Researcher: A tryptophan sits in a loop of the target, a magnesium-dependent phosphatase from leotiomyceta, and a helical minibinder of 78 residues is modelled against it.

The target's sequence is: MVKRSSKPSTPADASSATPPSSFSEGVLPKLFVFDLDYTLWPFWVDTHVAPPLKASPTHESVRDRSGESFAFYHEVPSILSSLQSSGTQVAAASRTSAPDLGREMLRLLHVADAEGTKKKAIEFFDHLEIYPGSKITHFKQLQKATGLKYEDMLFFDDESRNRNVESLGVTMYLVRDGVSRAELERGIGDWRRKYGHDVAKAGDDTV

The starting binder's sequence is: MTERQMLNEIAEIFRRGEDLAQALEIGRGVLNPEQMARLEELVAEYEAIDPGDDEALSDIHEEAKAFVRQAIAEMEAR

Predicted starting complex, target first:
Amino acid sequence: MVKRSSKPSTPADASSATPPSSFSEGVLPKLFVFDLDYTLWPFWVDTHVAPPLKASPTHESVRDRSGESFAFYHEVPSILSSLQSSGTQVAAASRTSAPDLGREMLRLLHVADAEGTKKKAIEFFDHLEIYPGSKITHFKQLQKATGLKYEDMLFFDDESRNRNVESLGVTMYLVRDGVSRAELERGIGDWRRKYGHDVAKAGDDTV
Amino acid sequence: MTERQMLNEIAEIFRRGEDLAQALEIGRGVLNPEQMARLEELVAEYEAIDPGDDEALSDIHEEAKAFVRQAIAEMEAR
């Protein structure tokens, strides 16, 4: 059984540190919110993963007790790096019944920042809402923590059941095979069509 | 394919929401009769859910994951 995308690996493009073009072409949401399971990585952390965990020497993957290997979807590291460079805020919103294991996975996986410095993936998130329950609760906590309007939030999740957050004013993009640059661009496009005139420009993300 | 991988495939089938008969076939290869009866109930429940009933889909997904976690734990305790 293969739990990850079988898309052809794209050779690492050294210039992939270049932000997606939508970052320079208009306003951005003030908060990007991601589900974890099947959004940032192709597994359910509370189901597929058997602790204890051990990172590979490069921290690009993590092995569990059974010897299974776990990692982000291919493009997720560069996306997290680009978002950090853009000056927008980034959050996780996860319903997992294993919140500590979800955080541990984010600590053990590393991502290179815009300068090429490897850091724990958890350092790329400004907010972590990781606990069971309706994501309405998660988004109410994010609104409280950030002071941002729900209309300034863009949410990526693989499960249609979580669309109930749209009742708050959040824009949700339904991912089908994890977050990719193309899906990030489409989500930004959806949000701009819905709310673009209400969002302050993100500022210069080419510094 | 290991028994753990077969059990995890059951959870993946519920995530995809397609052809749940495959979950039953896999279950017959790895589950005891009590576990198999519970899986049959989960499949029947899933198939009865209206596709737009997000709350019911959420509940059945969590039940399927809990079922698989428990089945793996029981298998590994043997």

How do they meet?

Modeller: The binder's first and fourth helices both reach that residue, the target's Trp44, and the loops around it. Every structure and binding effect here is a computed prediction, not a measurement.

Researcher: The first round is Glu62Phe. The binder's Glu62, on helix 4, forms a salt bridge with the target's Arg161. How well does the mutant bind?

Modeller: Probably less well than before. The prediction finds no reliable placement for it. Phenylalanine cannot pair with a positive charge, so losing the salt bridge is a likely cause.

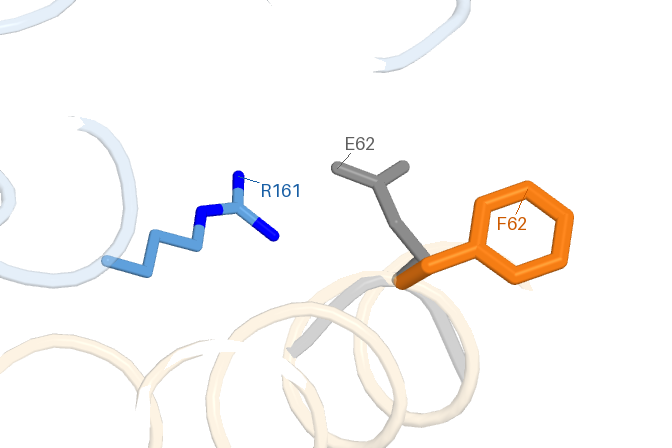
Glu62Phe laid onto the earlier pose beside the target's Arg161, with the old side chain gray, the new one orange and the target's residues blue. Only one of the repeated predictions is pictured each time, with dashes for its possible hydrogen bonds; the text counts only contacts that most of the models share.

Researcher: On the same helix, Lys65 lies against the target's Trp44 and pairs with its Asp46. What does Lys65Glu do to affinity?

Modeller: It is predicted to reduce it, and no dependable pose emerges. Reversing the charge would put one acid beside another, which may explain the loss.

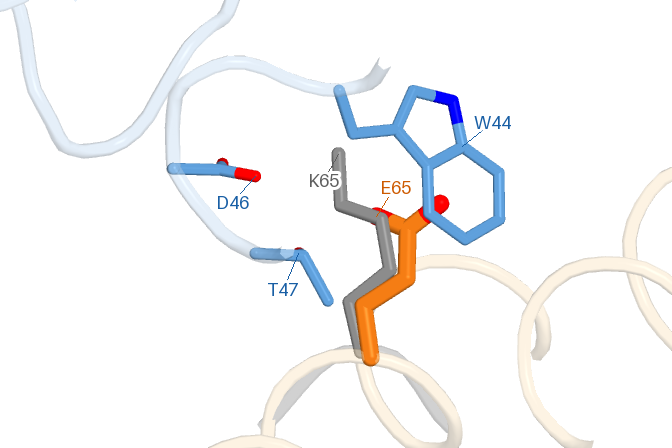
Lys65Glu laid onto the earlier pose, with the target's Trp44, Asp46 and Thr47.

Researcher: Next is Arg4Tyr/Arg15His/Glu62Arg/Arg69Phe. On helix 1, Arg4 touches the target's Ala50, close to its like-charged Arg65, and Arg15 rests on its Tyr38 and Trp44. On helix 4, Glu62 pairs with the target's Arg161, while Arg69 pairs with its Asp46 and touches its Thr47. Upgrade or downgrade?

Modeller: A predicted downgrade, with the binder's position uncertain. The set removes the partners of the target's Arg161 and Asp46 from positions 62 and 69, but no single mutation can be blamed.

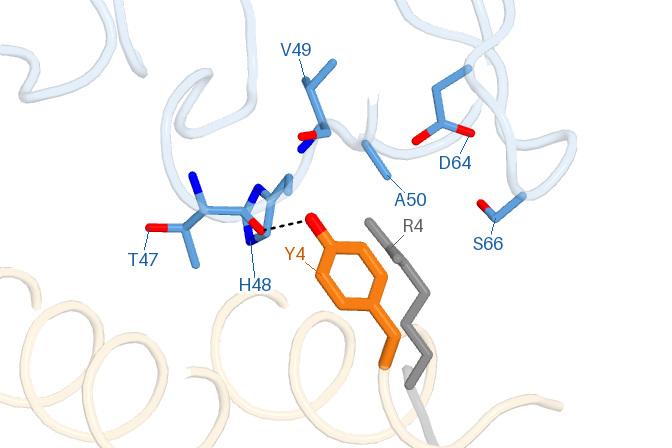
Arg4Tyr near the target's Thr47, His48, Val49 and Ala50.

Researcher: How well does it bind with only Arg69Tyr, replacing the arginine that meets the target's Asp46 and Thr47?

Modeller: Probably more weakly, and the model cannot settle on a pose. Tyrosine can donate a hydrogen bond, but it lacks the positive charge that presumably suits the aspartate.

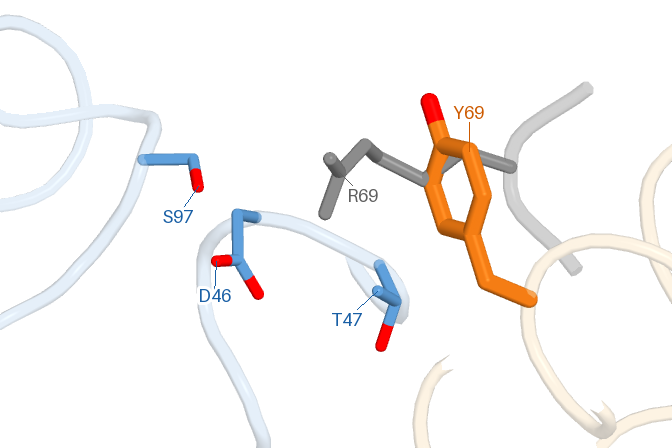
Arg69Tyr with the target's Asp46, Thr47 and Ser97.

Researcher: The binder's Arg4 has that contact with the target's Ala50 and that positive neighbor, Arg65. What does Arg4Gly do to affinity?

Modeller: The prediction lowers it and gives no trustworthy complex. Glycine removes the possible repulsion, but it also gives up the packing and tends to loosen a helix, which may cost more.

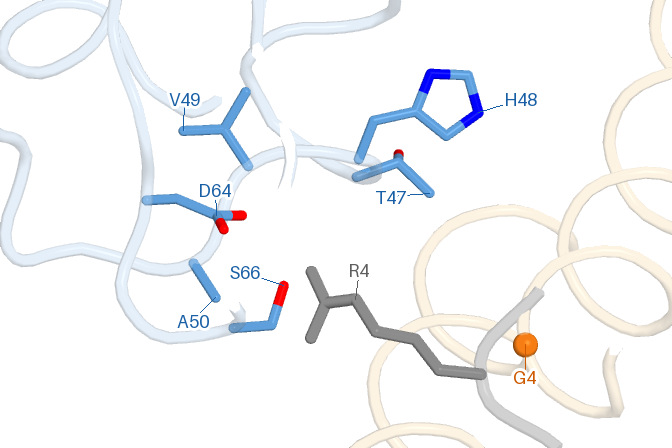
Arg4Gly near the target's His48, Val49, Ala50 and Ser66.

Researcher: Is Glu9Leu/Ala11Leu/Arg15Asn/Asp54Gln an upgrade or a downgrade? The binder's Glu9 has no lasting contact. Ala11 touches the target's Trp44, Arg15 its Tyr38 and Trp44, and Asp54, on helix 4, its Ser160 and Arg161.

Modeller: A downgrade in the prediction, again without a clear pose. Leucine might crowd the tryptophan, and asparagine might be too short to cover the rings, but the effects cannot be separated.

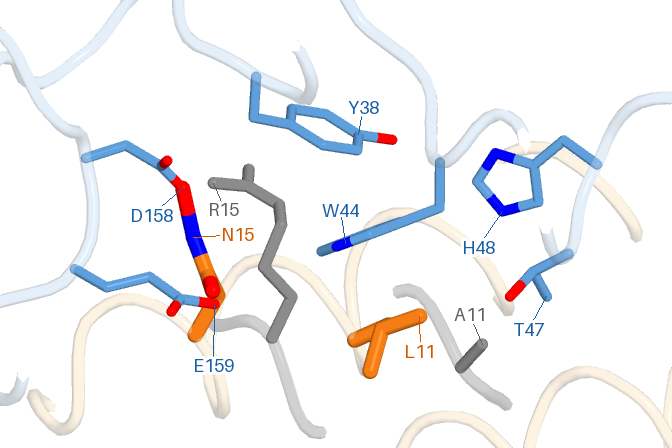
Arg15Asn and Ala11Leu with the target's Tyr38, Trp44 and His48.

Researcher: Now Val30Leu/Met36Gln/Asp50Pro/Leu57Phe, in the binder's helix 2, helix 3, a loop and helix 4, respectively. None of the old residues steadily touches the target. How well does this one bind?

Modeller: Probably better than before, so it becomes the current lead. The new residues make no steady contact either, so the interface does not explain the gain. They might firm up the binder's fold, though none can be credited individually.

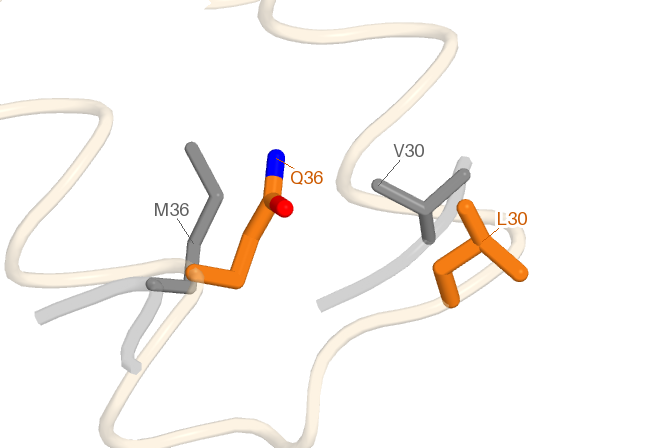
Val30Leu and Met36Gln, with no target residue close enough to draw.

Researcher: Ala21, on the binder's helix 2, also has no regular contact with the target. What does Ala21Ser do to the current lead's affinity?

Modeller: It is predicted to raise it, and the mutation is kept. Serine adds a hydroxyl but finds no target partner, so the contacts offer no reason.

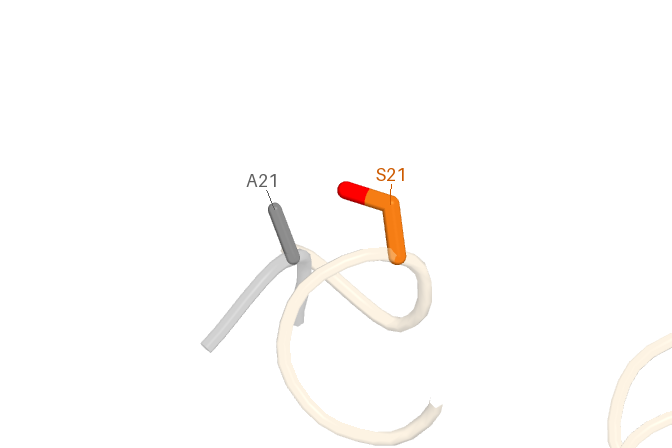
Ala21Ser, with no target residue within drawing range.

Researcher: The binder's Arg15 lies across the target's Tyr38 and Trp44. For binding, is Arg15Tyr an upgrade or a downgrade?

Modeller: A large predicted upgrade, and it joins the current lead. Tyr15 still packs against both rings and adds a hydrogen bond to the target's Asp158. Nearby, the binder's Glu12 loses its hydrogen bond to the target's Tyr38 and now leans on its His48. Tyrosine plausibly suits this spot because it offers a flat ring to the aromatics and a hydroxyl to the acid.

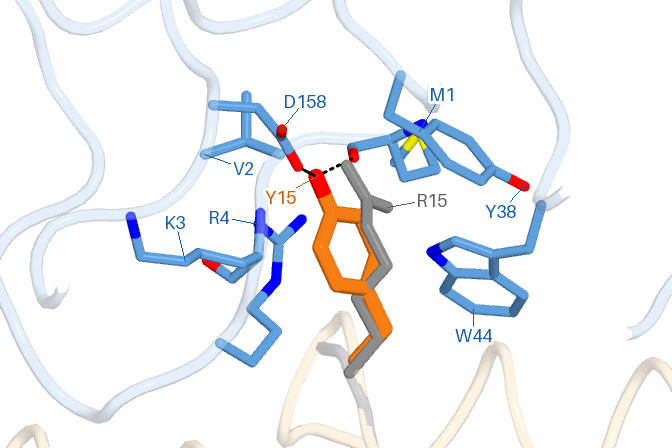
Arg15Tyr with the target's Tyr38, Trp44 and Asp158.

Researcher: In the current lead, Arg69 packs against the target's Asp46 and Thr47, with a salt bridge to the first and a hydrogen bond to the second. After Arg69Gln, how well does it bind?

Modeller: Probably far less well. Gln69 makes only a hydrogen bond to the backbone of the target's Asp46. The pose shifts, and the binder's Asp59 pairs with the target's Arg161, without making up the loss. As with tyrosine here, a neutral side chain seems unable to stand in for arginine's charge and reach.

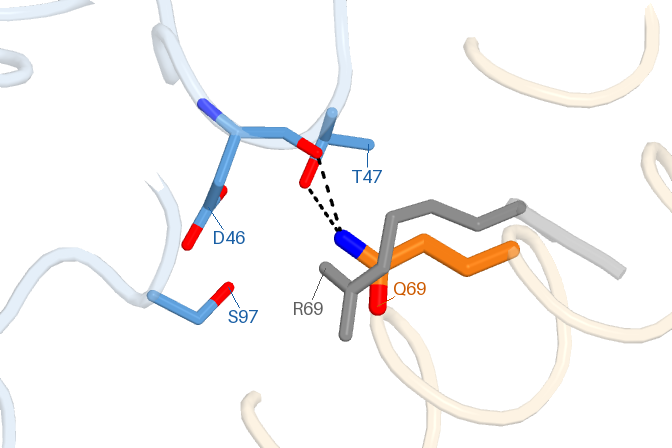
Arg69Gln beside the target's Asp46, Thr47 and Ser97.

Researcher: The current lead's Lys65 rests on the target's Trp44, without the starting design's salt bridge. What does Lys65Asn do to affinity?

Modeller: The model expects a drop. Asn65 still touches the tryptophan, but the binder shifts. Its Asp59 and Glu62 form salt bridges with the target's Arg161 and Arg95, respectively, and its His61 hydrogen-bonds to the target's Glu159. Added contacts evidently need not mean a better complex. Lysine's length or charge may be what is missed.

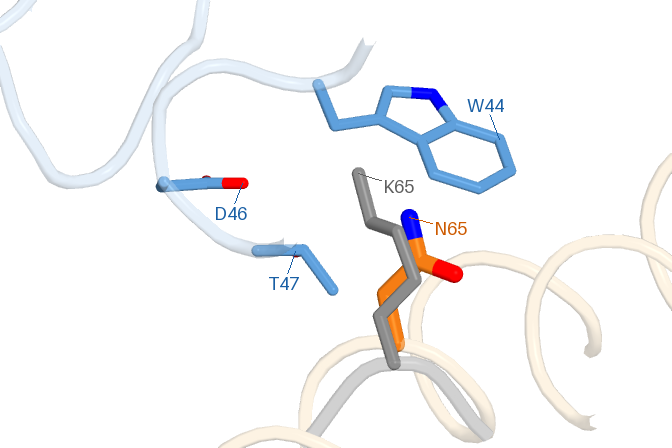
Lys65Asn with the target's Trp44, Asp46 and Thr47.

Researcher: Consider Glu9Ala/Ala11Leu/Tyr15Arg/Gln22Glu. The binder's Glu9 and Gln22 lack steady contacts, Ala11 touches the target's Trp44, and Tyr15 meets its Tyr38, Trp44 and Asp158. Upgrade or downgrade?

Modeller: A steep predicted downgrade, with no convincing pose. Undoing the tyrosine probably contributes, given its effect alone. Ala11Leu has now appeared in two losing sets, but never by itself, so its share is unknown.

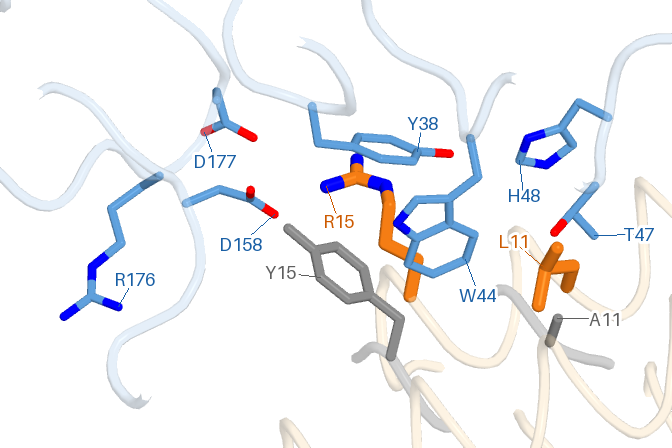
Tyr15Arg and Ala11Leu with the target's Tyr38, Trp44 and Asp158.

Researcher: Back at the binder's Lys65, against the target's Trp44, how well does Lys65Leu bind?

Modeller: Probably less well than the current lead. Leu65 packs on the target's Trp44 and Thr47, and the binder's Asp59 and Glu62 again pair with the target's Arg161 and Arg95. Acidic, polar and hydrophobic replacements all fall short, which suggests that a long, positive side chain matters near the target's Asp46, even without a steady salt bridge.

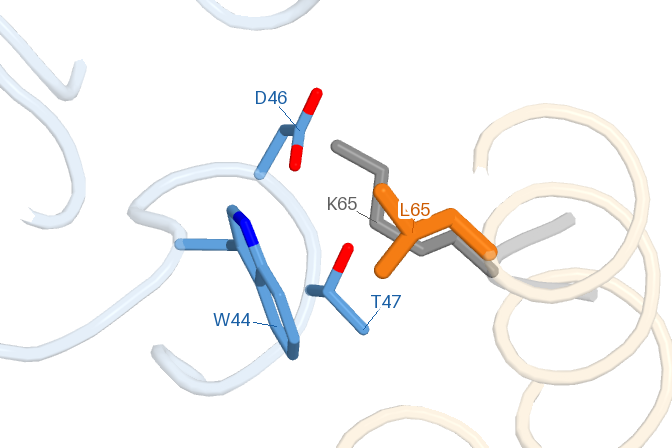
Lys65Leu with the target's Trp44, Asp46 and Thr47.

Researcher: In the current lead, Phe57 just grazes the target's own Arg4. What does Phe57Leu do to affinity?

Modeller: It leaves predicted affinity about the same, and the current lead keeps phenylalanine. Leu57 has no steady target contact. That faint touch seems dispensable, and the earlier gain probably did not hinge on this ring.

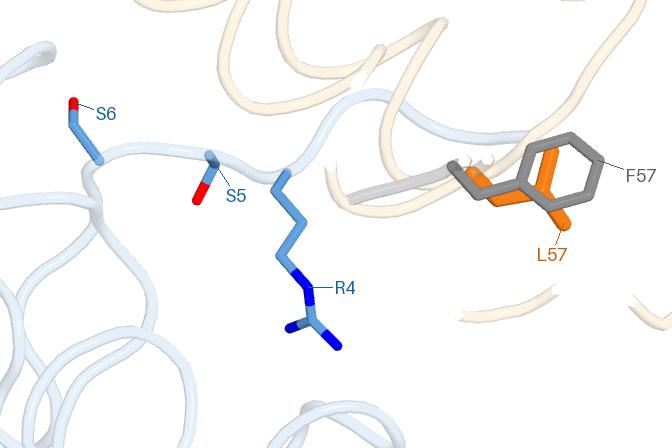
Phe57Leu near the target's Arg4, Ser5 and Ser6.

Researcher: The binder's Arg4 still sits on the target's Ala50, near its Arg65. Is Arg4Leu an upgrade or a downgrade?

Modeller: The prediction makes it a downgrade. Leu4 loses the target's Ala50 and only brushes its Ser66. Together with glycine, this suggests that arginine's reach is worth more than relief from the neighboring charge.

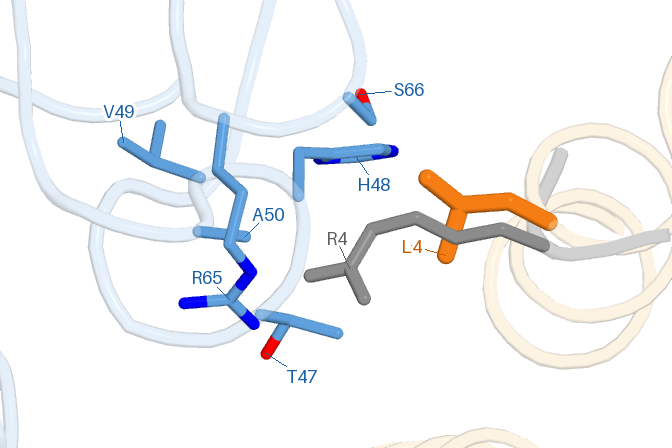
Arg4Leu with the target's Ala50, Arg65 and Ser66.

Researcher: Which design is best overall?

Modeller: The one carrying Arg15Tyr/Ala21Ser/Val30Leu/Met36Gln/Asp50Pro/Leu57Phe. It is predicted to bind far better than the start, with a confidently modelled interface.

Its sequence is: MTERQMLNEIAEIFYRGEDLSQALEIGRGLLNPEQQARLEELVAEYEAIPPGDDEAFSDIHEEAKAFVRQAIAEMEAR

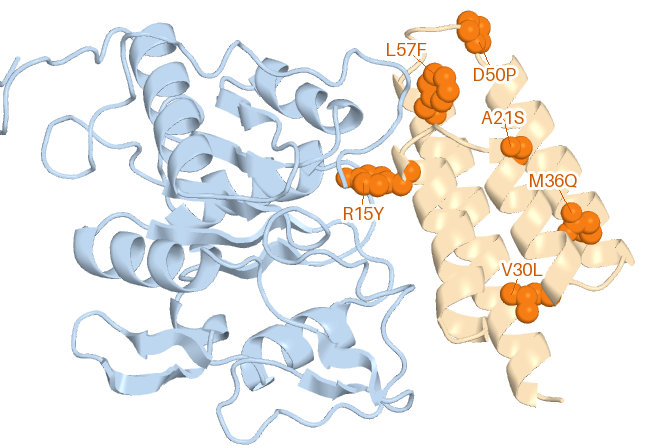
The final complex, with the target pale blue, the binder pale orange and side chains that differ from the start as orange spheres.

Researcher: What does this target want from a binder?

Modeller: The predictions favor covering the target's Trp44, here with the binder's Ala11, Glu12, Tyr15, His61 and Lys65. Tyrosine at 15 gives the clearest gain, also reaching the target's Tyr38 and Asp158. They favor arginine at binder position 69 for the target's Asp46 and Thr47, lysine at 65, an acid at 62 for its Arg161, and arginine at 4 to reach its Ala50. The binder's Asp54 and Glu76 also meet the target's Ser160 and Arg65, respectively, though neither is tested alone.

The predictions argue against neutralizing or reversing the binder's charges at 62, 65 and 69, or shortening its side chain at 4. Positions away from the interface can help too, for reasons the contacts do not reveal.